# Nanobody substitutions against a cupin domain-containing protein

The target was a cupin domain-containing protein: MKLTRINKIIEKRFGGKGHLISDSILGTEQMSGGCRMYSEITLEKGCSLGIHKHEGETETYFIIEGKGLYYDNGESYNVAAGDVLFCDNGESHGMENNGDEKLKFIALILEK

The starting nanobody was: QVQLVESGGGLVQAGGSLRLSCAASGFIDSRDAMAWFRRAPGKEREFVAYIDVSGDYTEYTDSVKGRFTISRDHAKNTVSLQMNSLRPEDTAVYYCAKMGLTYSPDDDYWGQGTRVTVSA

The predicted pose of the binder on its target:
């Protein structure tokens, strides 16, 4: 079955700068096995996803395009396409597009 | 179902203070992030303040930094916005929002709003 992708714009997510574009890969009807989200996220230049904490779940980002500044439990470092970023249960993370091009990553949330 | 009810709005003179409160009821996951947004007459709704689940991370829109403080009380399942040094341009309906950790606005919840009027 070829799924239809649903695109939504979200402003100031978790107090971030500008907006993010969320493109659902799996819809609610396809979710199972403790998966809460499987989406492609786009941050345009200067946009960010504010710092947030996960409890009872994990989140993984797979960077597919662009560059960013990733917040990881009180530290920040540069990330790029091909990088995999894991936020474990009880940890905090965020992402800023500090580059010149769009930053795209796949986000996956799994419940513990 | 989650319901958010704002209170504490009203009429205040410029330079005055108000404290807004947002109480959550229904099935409540106190682990969600919370925010305040506002809508001034004739304008689009804009971000005011954010607080994460732990209370360790906050953000404010530039125009309210140093004047507004967001806080939360996990025991009472409430979030508050202390508004000091109020200006006429702070006049708006203030909305409390609960933001789910998925990146879908369908998982977000919004209150009905409380009106704040700041007279010159």
């Amino acid at each position: 079955m070829k799924l239809t992708r649903i695109n939504k714009i979200i402003e100031k997510r978790f107090g971030g700068k500008g907006h993010l574009i969320s493109d659902s890969i799996l819809g609610t009807e396809q979710m199972s096995g403790g998966c809460r989200m499987y989406s492609e996220i786009t941050l345009e230049k200067g946009c960010s996803l504010g710092i947030h904490k996960h409890e009872g779940e994990t989140e993984t980002y797979f960077i597919i395009e662009g560059k960013g500044l990733y917040y990881d439990n009180g530290e920040s470092y540069n990330v790029a396409a091909g990088d995999v970023l894991f936020c474990d249960n009880g940890e905090s993370h965020g992402m800023e597009n500090n580059g010149d091009e769009k930053l795209k990553f796949i986000a996956l949330i799994l419940e513990k | 179902q989650v319901q958010l009810v704002e209170s504490g709005g009203g009429l205040v003179q410029a330079g005055g203070s108000l404290r807004l409160s947002c109480a959550a009821s229904g099935f409540i996951d106190s682990r969600d992030a919370m925010a305040w947004f506002r809508r001034a007459p004739g304008k689009e709704r804009e971000f005011v303040a954010y607080i994460d689940v732990s209370g360790d991370y906050t953000e404010y829109t530039d125009s309210v930094k140093g004047r507004f403080t967001i806080s939360r009380d996990h025991a009472k399942n409430t979030v508050s916005l202390q508004m000091n040094s109020l200006r006429p341009e702070d006049t708006a309906v203030y909305y409390c929002a609960k933001m789910g950790l998925t990146y879908s606005p369908d998982d977000d919840y919004w209150g009905q709003g409380t009106r704040v009027t700041v007279s010159a």

All structures, and every verdict on whether binding rose, fell or held, were computed rather than measured.

## Contacts of CDR2 and CDR3

Trial 1 made the substitution P105L in CDR3, where the proline rested against target K8 and I10. With P105L, the complex was predicted to hold about as before, so the starting design remained the incumbent. Leucine touched the same residues, suggesting that either nonpolar side chain could cover this patch.

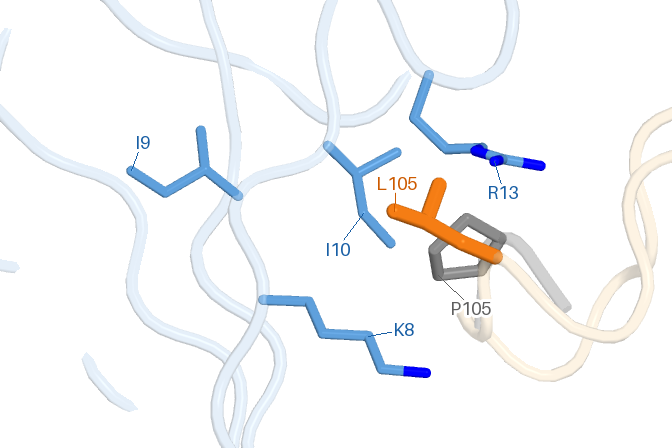
P105L beside target K8, I10 and R13, with the old side chain gray, the new one orange and target residues blue. Each close-up shows one of several predicted models, with close polar atoms joined by dashes; the discussion ignores those that don't recur across predictions.

Trial 2, V53E, replaced a CDR2 valine lying against target K53. Computed binding was essentially unaltered, and the incumbent stood. Glutamate kept the contact and hydrogen-bonded to the K53 backbone, a gain perhaps offset by the cost of stripping water from a carboxylate.

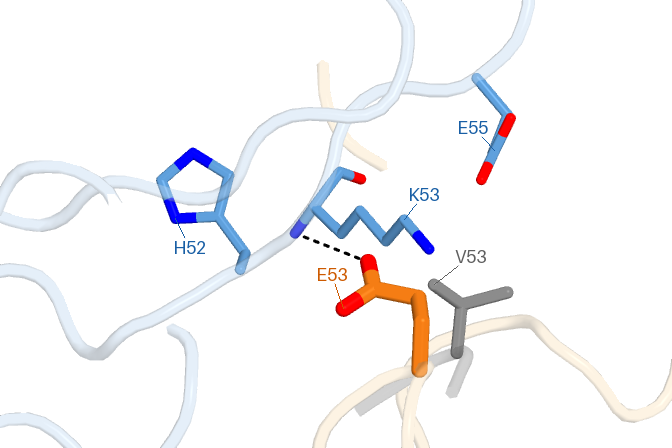
V53E beside target H52, K53 and E55.

Trial 3, D52S, shortened a CDR2 aspartate that only grazed target I51 and K53. The variant was a worse predicted binder than the incumbent and was dropped. Serine made no lasting contact, while binder A33, Y50 and V53 lost their packing against target F14, G15 and K53, respectively. Aspartate may have helped hold its neighbors in place.

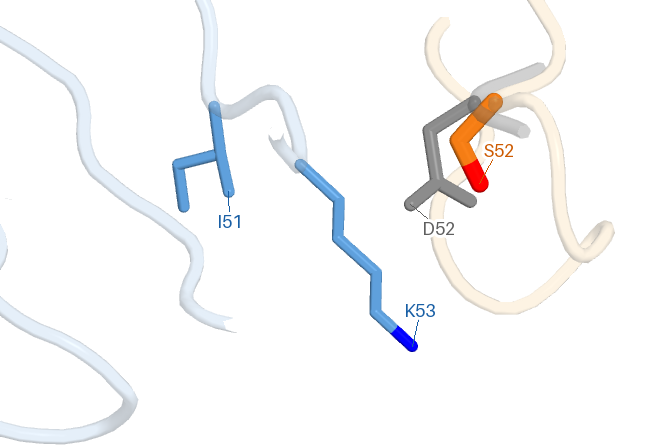
D52S beside target I51 and K53.

Trial 4, Y50W, enlarged a CDR2 tyrosine that covered target F14 and G15 and hydrogen-bonded to the I51 backbone. The verdict was poorer predicted binding, so tyrosine stayed. Tryptophan touched target F14 and H52 but lacked that hydrogen bond, and binder Y57 switched its own from target Y71 to S92. The larger ring probably shifted how CDR2 sat.

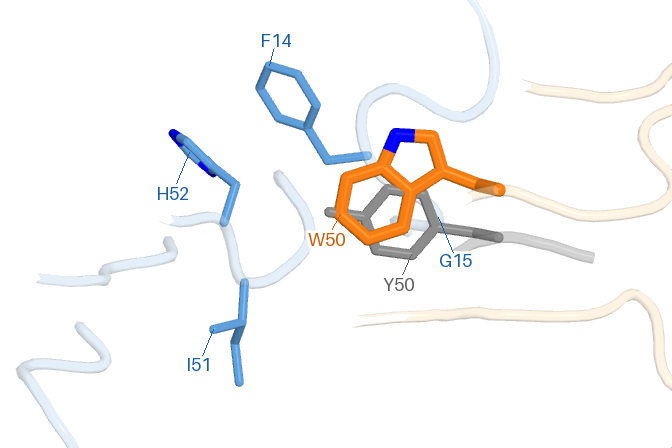
Y50W beside target F14, G15, I51 and H52.

Trial 5 tested Y103W in CDR3. The tyrosine filled a pocket of target F14, M37, I41, L49, E59 and A107, hydrogen-bonding to target H52, E59 and Y61 and, through its backbone, S22. Owing to Y103W, the modelled complex weakened, and the variant was dropped. Tryptophan touched only target I10, M37 and I41, without those bonds, and binder P105 left target K8 and I10. The indole was probably too bulky for the pocket.

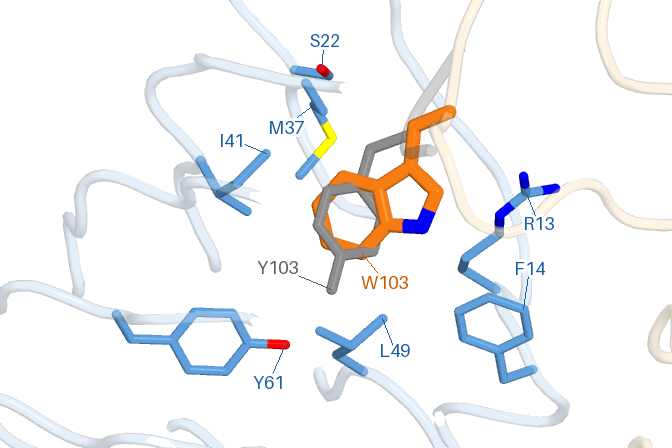
Y103W among target F14, S22, M37, I41, L49 and Y61.

Trial 6, V53S, returned to the valine against target K53. Computed binding was tighter, and this variant became the incumbent. Serine only brushed K53, so the contacts did not explain the gain. A small polar group may have suited this spot better than either valine or the longer, charged glutamate.

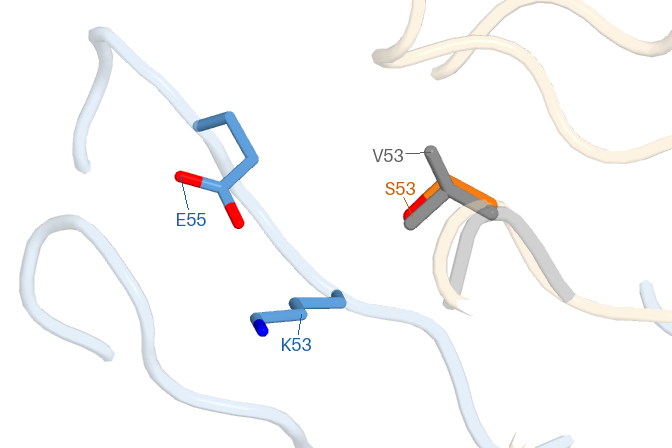
V53S beside target K53 and E55.

## Around the target loop from R13 to G15

Trial 7 combined A33F in CDR1 with Y50I. Both original residues touched target F14, and the tyrosine also engaged G15 and the I51 backbone. The variant was a far worse predicted binder than the incumbent and was discarded. It could not be placed reliably on the target. Crowding by phenylalanine or loss of the tyrosine could have been responsible, but neither substitution was tested alone.

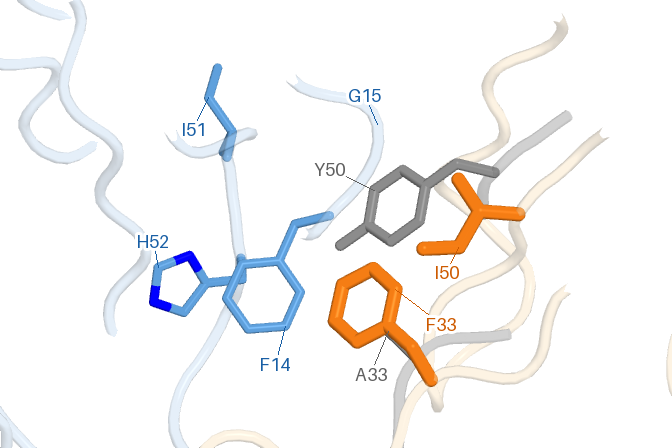
A33F and Y50I beside target F14, G15, I51 and H52.

Trial 8, D108R, reversed the charge of a CDR3 aspartate that formed a salt bridge with target R13. The result was far poorer predicted binding, and aspartate stayed. No dependable arrangement of the complex emerged. Most likely, an attraction to R13 had become a repulsion.

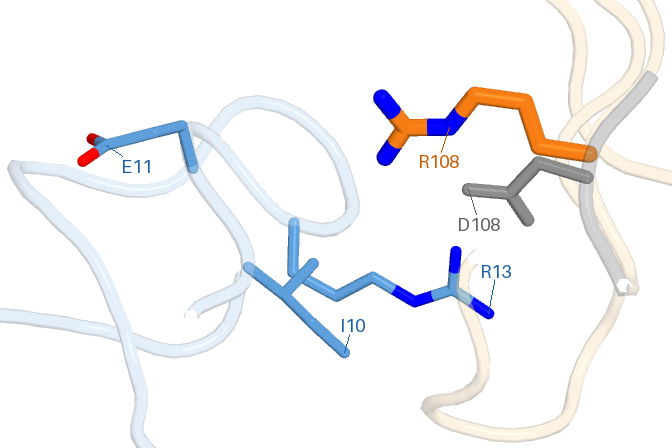
D108R beside target I10, E11 and R13.

Trial 9 paired Y50R with Y57V in CDR2. Both tyrosines contacted target I51, and binder Y50 also covered target F14 and G15. With these substitutions the modelled complex weakened greatly, and the incumbent stood. The binding geometry was too uncertain to read contacts from. Losing aromatic surface was a plausible cause, though the effects of the two substitutions could not be separated.

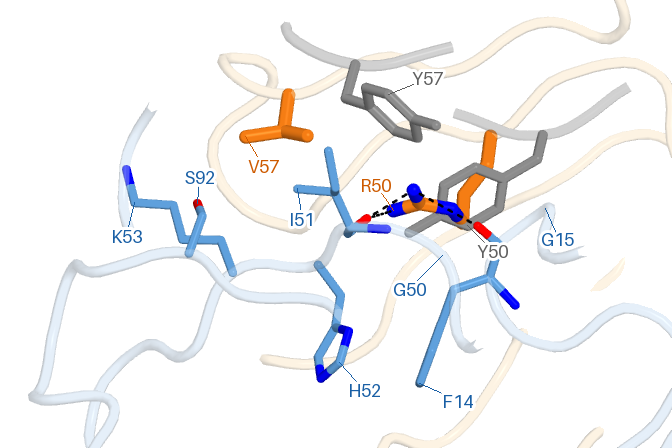
Y50R and Y57V beside target F14, G15, I51 and S92.

Trial 10, T102P, replaced a CDR3 threonine that leaned on target M37. The computation gave tighter binding, making this variant the incumbent. Proline nestled against target F14 and I109, and its backbone hydrogen-bonded to R13. Binder L101 gained a backbone bond to R13 as G100 lost one, and moved from target F14 and H52 to M37; binder Y103 reached target L20. Proline's ring restricts the backbone and may have favored a better-fitting loop shape.

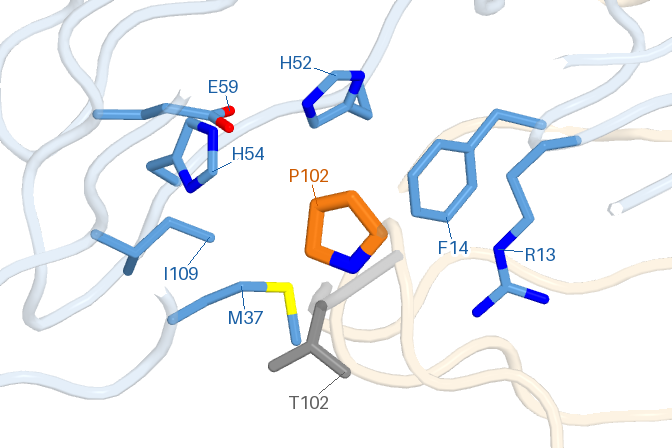
T102P among target R13, F14, M37 and I109.

Trial 11, M99L, changed a CDR3 methionine lying against target F14. The variant was a better predicted binder than the incumbent and replaced it. Leucine had the same partner, so contacts alone gave no explanation. Its compact, less flexible side chain perhaps lost less freedom on meeting the ring.

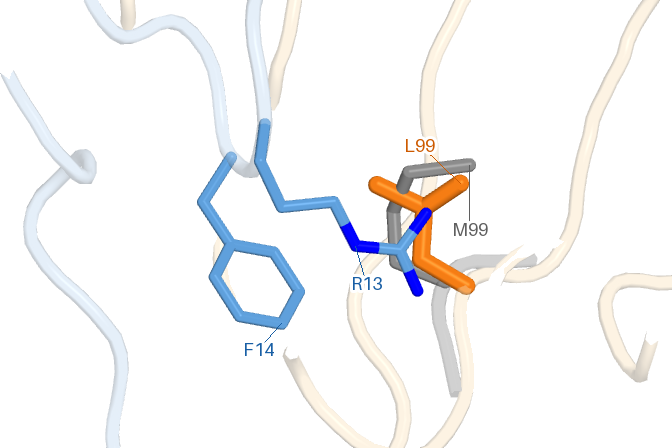
M99L beside target R13 and F14.

## The target pocket and its surroundings

Trial 12, P102Q, replaced the proline that touched target F14 and I109 and bonded through its backbone to R13. The bottom line was poorer predicted binding, so proline stayed. Glutamine kept the backbone bond but lay against target R36. Binder L101 returned to target F14 and gave its R13 bond back to binder G100, while binder E59 left target G15. This partial reversal supported the idea that proline shaped the loop.

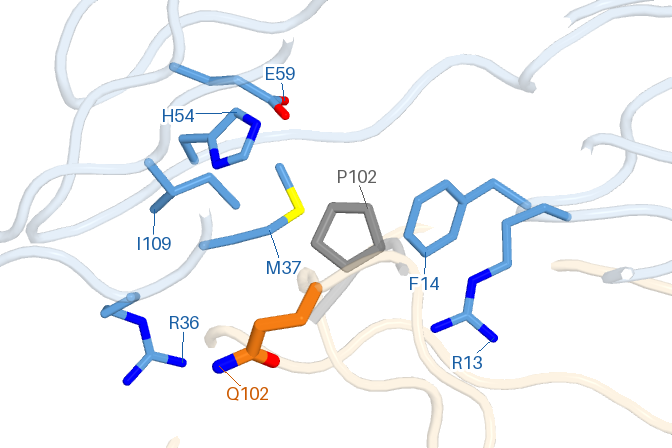
P102Q among target R13, F14, R36, M37 and I109.

Trial 13, Y103F, removed the hydroxyl from the pocket tyrosine, which by then touched target L20, M37, I41, L49 and A107 and hydrogen-bonded to target E59. The complex was predicted to remain about as stable, and the incumbent was retained. Phenylalanine lost the glutamate contact but kept the nonpolar ones, and binder L101 reached target R36. The hydroxyl apparently offered little net benefit.

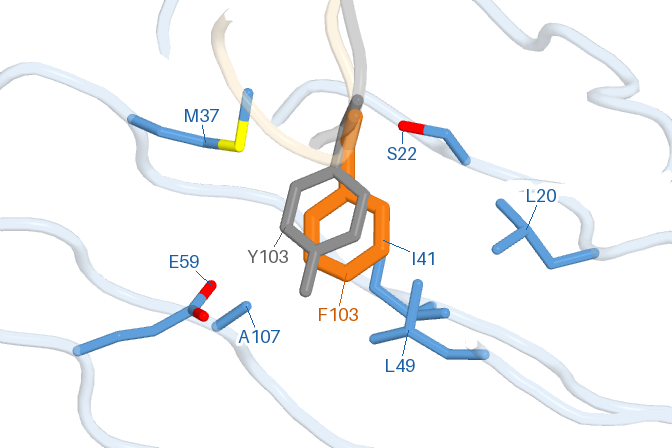
Y103F among target L20, M37, I41, L49, E59 and A107.

Trial 14 combined S30Q, at a CDR1 position with no persistent target contact, and Y103A, which removed the ring from that same pocket. Computed binding was tighter, and both substitutions entered the incumbent. Glutamine also found no steady partner. Alanine touched target M37 and I41 and made a backbone hydrogen bond to S22, while binder P102 gained target M37 and L49, and binder L101 gained target R36. A smaller residue may have let the loop settle closer, but neither substitution could be credited alone.

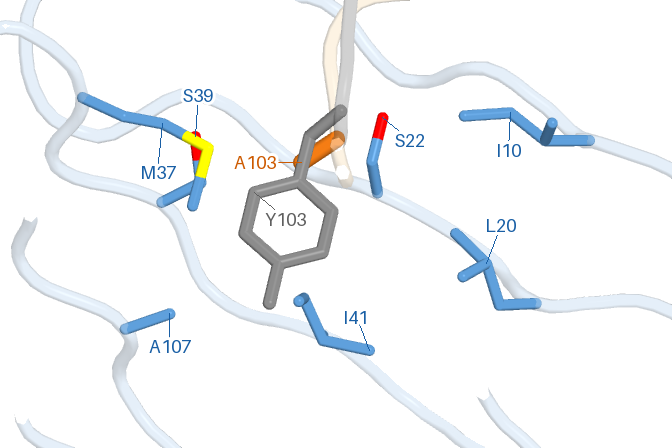
Y103A among target L20, S22, M37, I41 and A107.

Trial 15, D29T, replaced a CDR1 aspartate in glancing contact with target R36. The variant was predicted to bind about as well as the incumbent, which stayed. Threonine had no lasting contact, and binder R31 lost its salt bridge to target E57, suggesting that neither interaction was decisive.

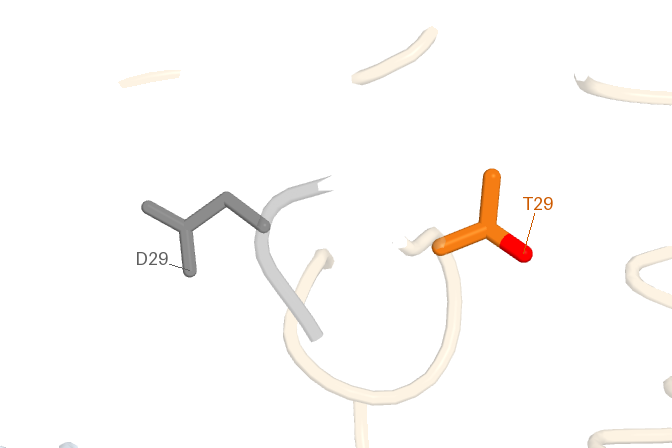
D29T, with the old binder laid onto the new pose and no target residue near enough to draw.

Trial 16, L99Y, put an aromatic ring in place of the leucine against target F14. The outcome was poorer predicted binding, and leucine was kept. Tyrosine touched target R13 as well as F14, so lost contact was not the explanation. Its bulk or polar hydroxyl may have fitted less well.

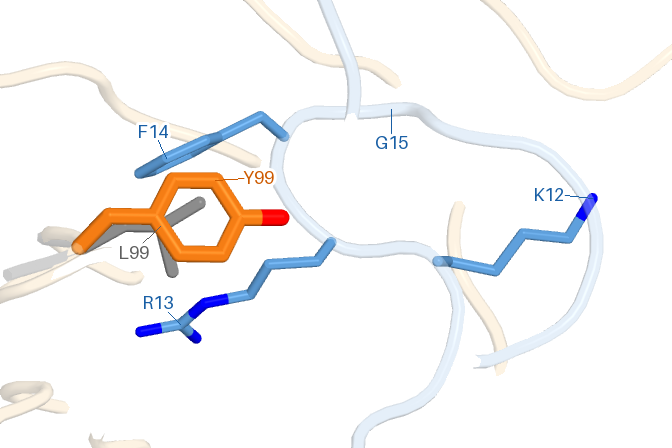
L99Y beside target K12, R13, F14 and G15.

## The interface as a whole

The best design carried S30Q, V53S, M99L, T102P and Y103A. It ranked far above the start in predicted binding, with a confidently modelled interface.

Its sequence was: QVQLVESGGGLVQAGGSLRLSCAASGFIDQRDAMAWFRRAPGKEREFVAYIDSSGDYTEYTDSVKGRFTISRDHAKNTVSLQMNSLRPEDTAVYYCAKLGLPASPDDDYWGQGTRVTVSA

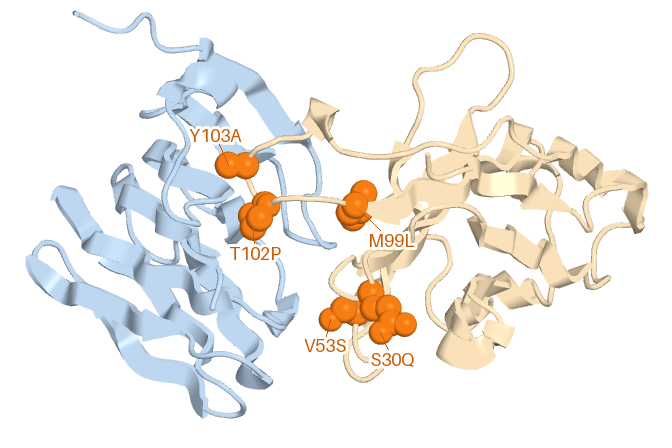
The whole final complex, with the target pale blue, the binder pale orange and side chains that differ from the start as orange spheres.

The predictions favored a binder that gripped the target loop from R13 to G15. On the binder, this meant tyrosine at 50 to cover target F14 and G15 and bond to I51, a compact aliphatic residue at 99 against F14, and a negative charge at 108 facing R13. Near target M37 and I41, they favored proline at binder position 102 and, at least alongside Q30, alanine at 103. In CDR2 they preferred aspartate at 52 and a small polar residue at 53, although neither made much direct contact.

Binder positions 29 and 105 tolerated the alternatives tried. Salt bridges from binder R31 to target E57 and E111, and from binder D106 to target K8, also lined the interface, as did framework F47 against target K12 and G15, but these binder residues were never varied.

The predictions disfavored tryptophan at binder position 50 or 103, serine at 52, tyrosine at 99 and glutamine at 102. They weighed most heavily against a positive charge at 108 and the paired substitutions that removed Y50.